# Mutating a minibinder against an anti-sigma factor antagonist

The target is an anti-sigma factor antagonist from Actinomycetota.

Target sequence: MAIEFGIKDRSVGADTHVVSVSGEVDLFTAPTFKQRVMAPIAAGVEHVVVDLTEATFVDSSSLGVLIGAHRRLKSRGGRLVVACNNEAIVKTFRITGLDGVFRLVDSVEAALGEGAEAA

Starting binder sequence: MSEKEELLREQVRIVREFLEYIKKKYPRVRKRIKIEEILERFKEQAKDVQEEGSDENSKVFLILYLASIDRSARKEEERRRRQ

Computed backbone of the complex, before any changes:
Amino acid sequence: MAIEFGIKDRSVGADTHVVSVSGEVDLFTAPTFKQRVMAPIAAGVEHVVVDLTEATFVDSSSLGVLIGAHRRLKSRGGRLVVACNNEAIVKTFRITGLDGVFRLVDSVEAALGEGAEAA
Amino acid sequence: MSEKEELLREQVRIVREFLEYIKKKYPRVRKRIKIEEILERFKEQAKDVQEEGSDENSKVFLILYLASIDRSARKEEERRRRQ
């Protein structure tokens, strides 16, 4: 079952941007993913949510994008939250040992609401 | 040169050699494998992993990055074979 790679993004309030990914993020699509994640950070957005709830696969090249975004937001008091409820994708985070670096929640609603504070 | 910088250089060399191998392994995707662009991205990402993680995280990241390269190239090669 091959879902086409896609990215949608939107602003939520004054300080939050949501980047939603569908399909597979891999070596060839990671540059597009990076551009869409980094653009709001460069524009001064303090809170970025990366929505992987419609993603079917991610790999270490996409994890690298997330680590870079995390570092840039952290350095100026912002934060990255990753929304993902796919066990296989979450396992990819765990294998690298980087699940302790990211704030992971299971839905975009949780990332935007009080659930993000509990995570 | 620091130990972290030396390790990063070695990892970049490993990825470069692997990309050269992958270009030979998957001829239909050869022109899409932009080695220098991929290495620049890898170098940035590997440095970020060094800063946020441990030496072990860096080693695991490299191993999975090599696997990612092979998987991505194989899928694209198979896609192009059908065209």

All structures and outcomes here are computed predictions, untested by experiment.

## G53→L + S72→A

Problem: The binder's loop residue G53 has no steady target contact. Its S72, in helix 4, meets target D26, L27 and F28 and hydrogen-bonds to L27's backbone. How does this mutant compare with the starting binder?

Solution: It comes out ahead in the prediction and becomes the working design. L53 reaches target L98, while A72 stays against D26 and F28 without the hydrogen bond. The added hydrophobic contact may help, though neither mutation is tested alone.

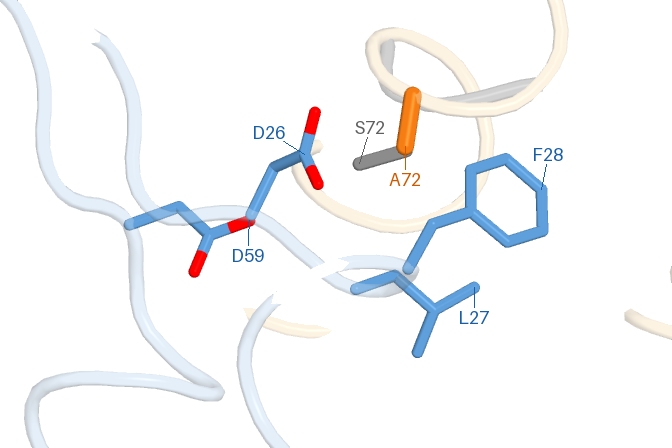
S72→A beside target D26, L27, F28 and D59, with the old side chain gray, the new one orange and target residues blue. Throughout, dashed lines are the polar contacts of just the one model drawn; the discussion ignores those that don't recur across predictions.

## R41→E

Problem: In binder helix 3, R41 touches target P31 and hydrogen-bonds to the backbone of target L27. What does reversing its charge do?

Solution: The mutant is predicted to bind more tightly, and E41 is carried forward. It trades those contacts for a salt bridge with target K34, suggesting that an acid better suits this lysine's surroundings.

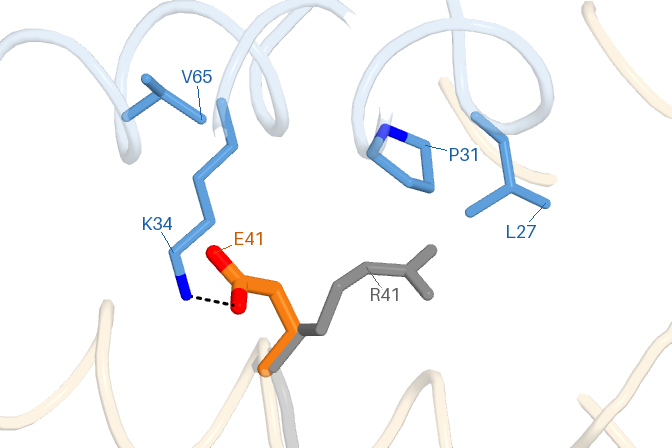
R41→E with target L27, P31, K34 and V65.

## E44→R + E52→N

Problem: In helix 3, binder E44 forms salt bridges with target K34 and R72, while E52 lies against target I67 and pairs with target R71. What happens when both acids are replaced?

Solution: The mutant falls far behind the working design in the prediction. R44 puts positive charge near K34, and N52 only grazes target I67 and V101. Repulsion and lost salt bridges are likely causes.

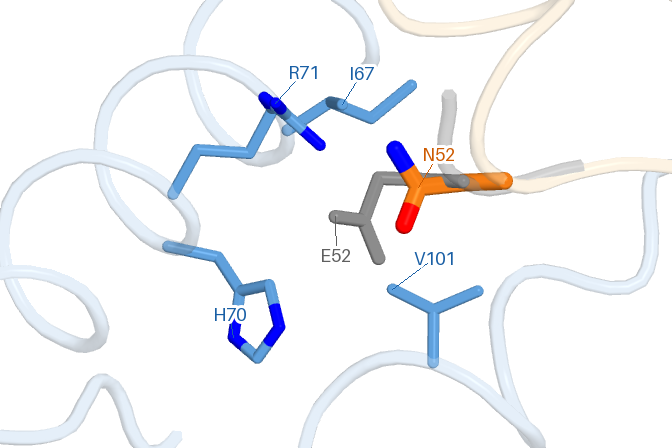
E52→N with target I67, H70, R71 and V101.

## R32→I + E44→Y + Q45→V + E52→D

Problem: Binder R32, in helix 2, touches target F28. Q45, in helix 3, meets target G64 and hydrogen-bonds to target S61's backbone. E44 and E52 supply the salt bridges just described. How does changing all four fare?

Solution: Predicted binding is much weaker, so the working design stands. I32 still touches F28 and D52 still pairs with target R71, but Y44 has no steady partner and V45 cannot make the side-chain hydrogen bond. These polar losses may explain the drop.

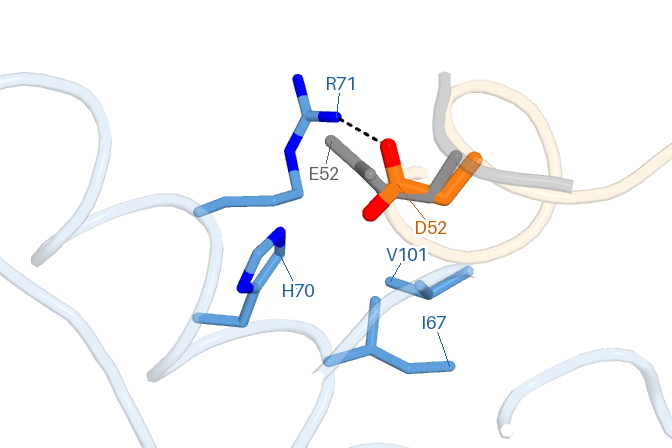
E52→D with target I67, H70, R71 and V101.

## I33→L + S58→A + Y65→H + S68→A

Problem: The binder's loop residue I33 touches target F28. In helix 4, S58 has no steady contact, Y65 rests on target S60 and S61, and S68 meets target D59 and hydrogen-bonds to S60's backbone. What do these four mutations do?

Solution: Together they come out ahead in the prediction and enter the working design. L33 keeps F28, A68 keeps D59 without the hydrogen bond, and A58 stays clear of the target. H65 adds hydrogen bonding to S60. That bonding and alanine's preference for helices may both contribute.

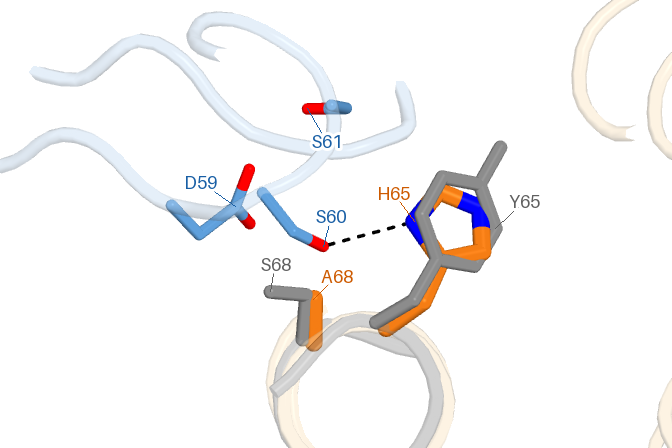
Y65→H and S68→A with target D59, S60 and S61.

## V60→I

Problem: Binder V60, in helix 4, only brushes target I95 and T96. Does a slightly larger side chain matter?

Solution: The prediction is essentially unchanged, and V60 stays. Isoleucine touches the same residues just as lightly, so its extra carbon apparently adds little.

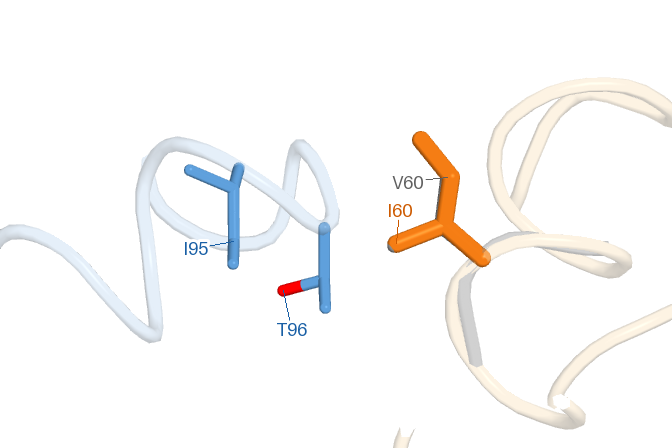
V60→I with target I95 and T96.

## D48→V + E51→A + E52→D + A72→V

Problem: Binder D48, E51 and E52 gather around target R71, with D48 and E52 forming salt bridges to it; E52 also reaches target I67 and K74. Binder A72 faces target D26, L27 and F28. How does this mutant fare?

Solution: It is predicted to bind far more weakly and is dropped. V48 meets I67 in place of the arginine, A51 nearly loses contact, and the shorter D52 keeps its bridge to R71 but not K74. V72 keeps alanine's partners. Thinning the acidic cluster probably does the damage.

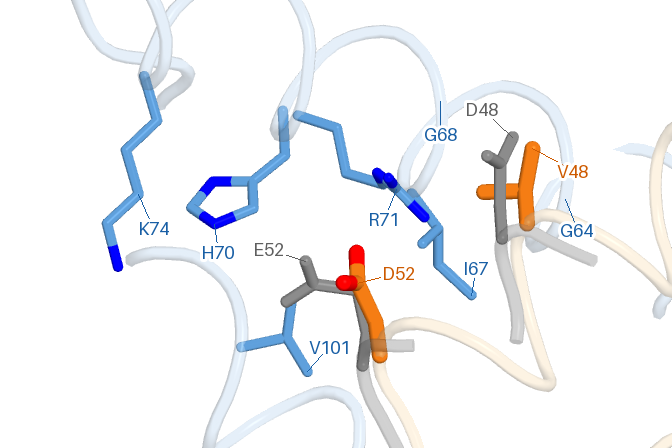
E52→D and D48→V with target G64, I67, G68, H70, R71, K74 and V101.

## E20→K

Problem: Binder E20, in helix 1, has no steady target contact. What follows from reversing its charge?

Solution: Predicted binding holds level, and the mutation is not kept. K20 also makes no contact, so charge this far from the interface seems unimportant.

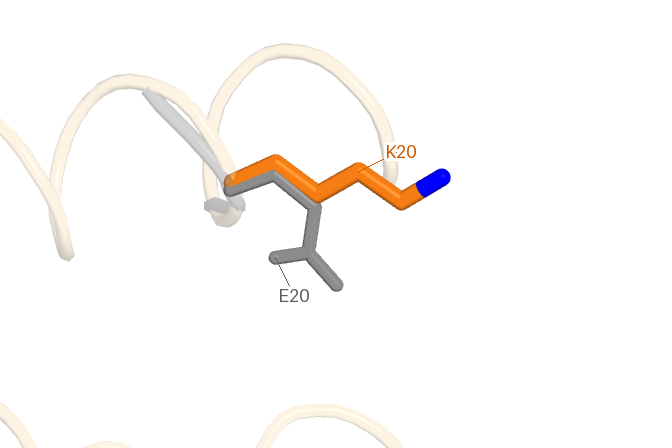
E20→K, with no target residue close enough to draw.

## K75→S

Problem: Binder K75, in helix 4, forms a salt bridge with target E24. What does serine do here?

Solution: The mutant comes out about even in the prediction, and K75 remains. S75 makes no steady contact. The bridge appears dispensable, perhaps because binder R71 also pairs with E24.

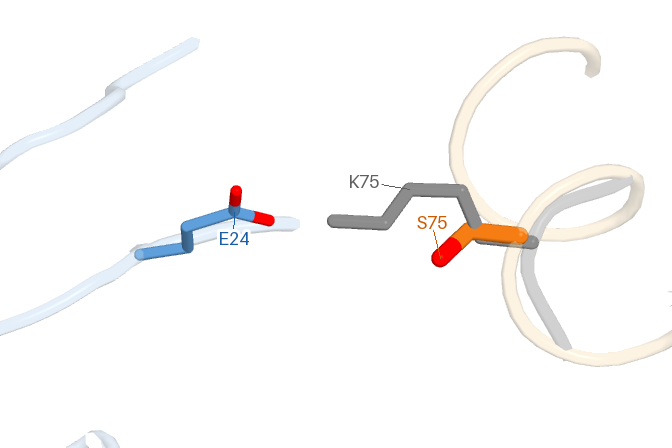
K75→S with target E24.

## A68→L + R71→Y

Problem: In helix 4, binder A68 touches target D59, while binder R71 pairs with target E24 and lies against target F57. How do leucine and tyrosine compare?

Solution: The prediction puts this mutant far behind the working design. L68 spreads over F57, D59 and S60; Y71 keeps F57 but loses the salt bridge. Binder L64 also leaves target I95. Crowding at 68, the missing charge, or both could be responsible.

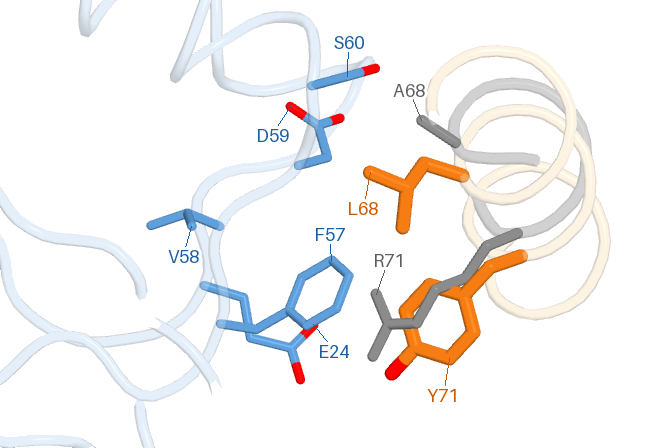
A68→L and R71→Y with target E24, F57, V58, D59 and S60.

## L33→Q + L64→F

Problem: Binder L33 touches target F28, and L64, in helix 4, touches target I95. What happens when one turns polar and the other aromatic?

Solution: Weaker binding is predicted, so both leucines stay. Q33 loses F28, as does binder R32, and F64 meets target T92 and T96 instead of I95. Disrupted hydrophobic contact at either site is a plausible cause.

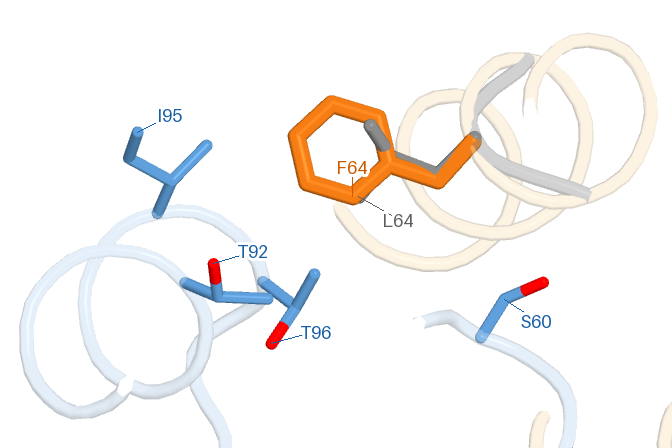
L64→F with target S60, T92, I95 and T96.

## R9→E + N57→G

Problem: Binder R9, in helix 1, has no steady contact, while N57, in helix 4, rests on target T96. What is this pair's effect?

Solution: The prediction scarcely moves, and neither is adopted. E9 stays out of contact and G57 only skims T96. Binder V60 settles against target I95 and T96, possibly compensating.

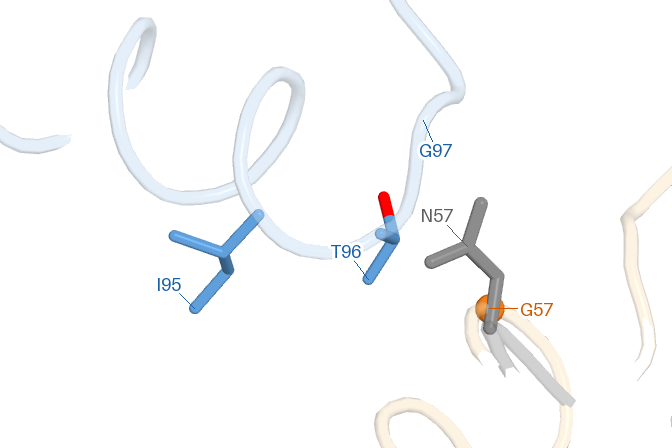
N57→G with target I95, T96 and G97.

## L64→T + R71→F

Problem: Binder L64 meets target I95, and binder R71 engages target E24 and F57. How do threonine and phenylalanine fare in their places?

Solution: The mutant comes out behind in the prediction and is set aside. T64 only brushes target S60, I95 and T96, and F71 keeps F57 but cannot pair with E24. Either loss may matter, despite a new bridge from binder K75 to target D26.

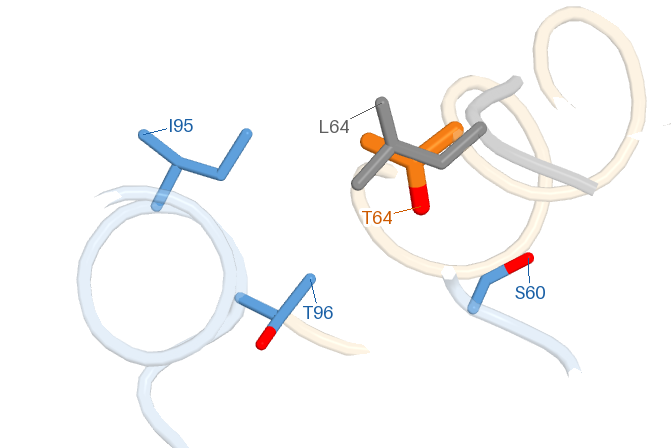
L64→T with target S60, I95 and T96.

## V29→A + H65→Q

Problem: Binder V29, in helix 2, grazes target F28. H65 lies against target S60 and S61 and hydrogen-bonds to S60. What results from changing both?

Solution: Predicted binding is about the same, leaving the working design unchanged. A29 loses its faint contact, while Q65 fits less closely but preserves the hydrogen bonding. The ring therefore seems optional.

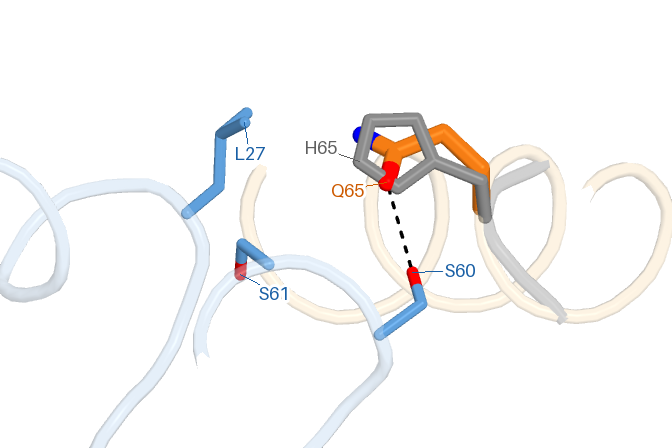
H65→Q with target L27, S60 and S61.

## N57→Q

Problem: Binder N57 rests on target T96. What does lengthening it by one carbon do?

Solution: The mutant draws level in the prediction, and N57 is retained. Q57 lightly touches target T96 and G97. As with glycine, loosening this contact seems to cost little.

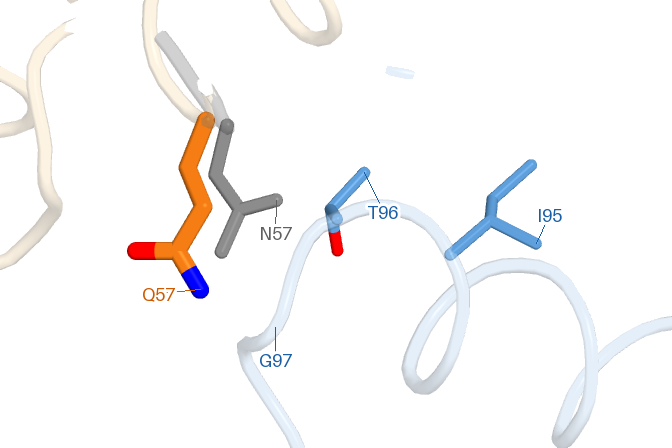
N57→Q with target I95, T96 and G97.

## V49→H + V60→N

Problem: Binder V49, in helix 3, skims target I67, and V60 skims target I95 and T96. How do polar replacements fare?

Solution: The mutant is predicted to bind much more weakly and is discarded. H49 meets I67 and hydrogen-bonds to T96's backbone, N60 bonds to I95's backbone, and binder E52 loses I67. The contacts do not readily explain the drop; burying polar groups against hydrophobic surface may be costly.

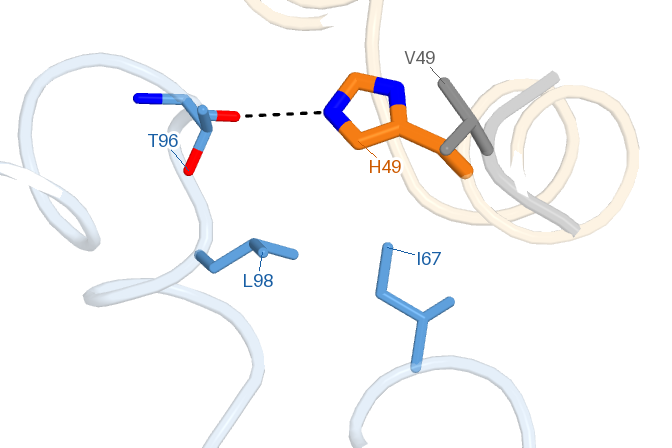
V49→H with target I67, T96 and L98.

## D48→W + N57→K + L64→A + R71→I

Problem: Binder D48 pairs with target R71, N57 touches target T96, and L64 touches target I95. The binder's own R71 engages target E24 and F57. What does replacing all four do?

Solution: This mutant trails the working design in the prediction. W48 covers target I67, H70, R71 and V101, and K57 meets target G97. However, A64 loses I95, I71 has no steady contact, and the salt bridges of binder residues 44, 48 and 71 vanish. These losses likely outweigh tryptophan's broad contact.

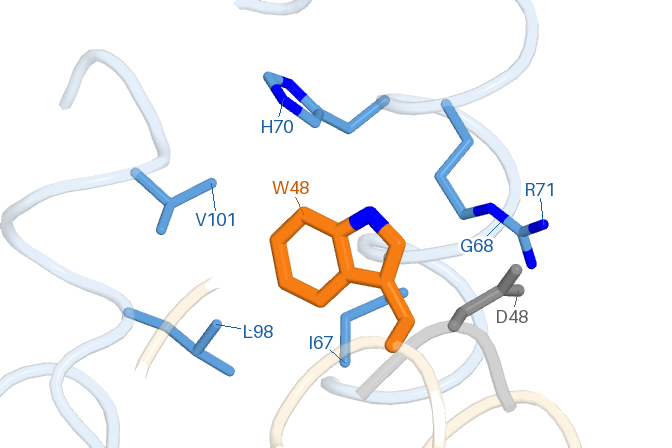
D48→W with target I67, G68, H70, R71, L98 and V101.

## R32→L + E41→T + E51→R + A68→F

Problem: Binder R32 touches target F28, E41 pairs with target K34, E51 lies against target R71, and A68 meets target D59. How does this combination fare?

Solution: Predicted binding weakens, and the working design stands. L32 keeps F28 and F68 extends to target F57 and S60, but T41 gives up the salt bridge and R51 sits beside a like charge. Poorer charge matching is a likely contributor.

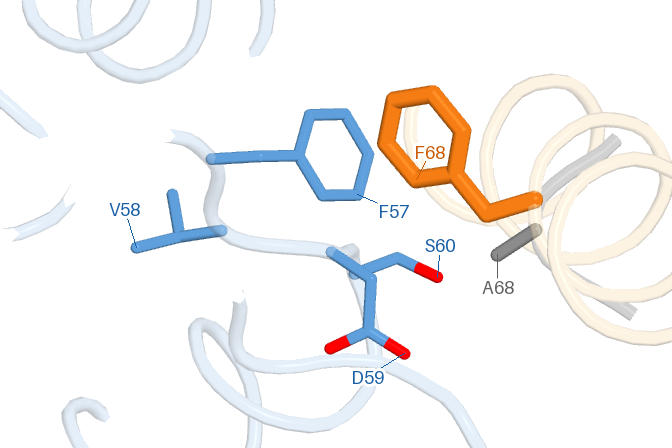
A68→F with target F57, V58, D59 and S60.

## What this target wants from a binder

The best design carries I33→L + R41→E + G53→L + S58→A + Y65→H + S68→A + S72→A. It comes out far ahead of the start in the prediction, with a confidently modelled interface.

Final binder sequence: MSEKEELLREQVRIVREFLEYIKKKYPRVRKRLKIEEILEEFKEQAKDVQEELSDENAKVFLILHLAAIDRAARKEEERRRRQ

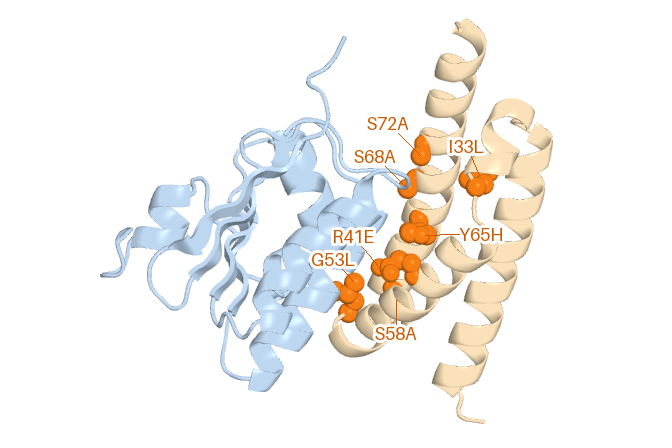
The final complex, with the target pale blue, the binder pale orange and side chains that differ from the start as orange spheres.

The predictions favor an acidic helix 3: binder E41 and E44 facing target K34 and R72, and D48, E51 and E52 around target R71 and K74. Only the preference at 41 rests on a single mutation; the others are inferred from combined changes.

They also favor leucines at binder positions 33, 53 and 64, against target F28, L98 and I95. Small residues suit 68 and 72, hydrogen-bonding side chains suit 45 and 65 near target S61 and S60, and arginine suits 71, opposite target E24 and F57. Binder positions 9, 20, 29, 57 and 75 tolerate the changes tried.

The predictions argue against removing or reversing the helix 3 acids, adding bulk at 68, replacing binder L64 or R71, and making 49 and 60 polar together. Against this target, extra contact seems less valuable than matching charge and hydrophobic character.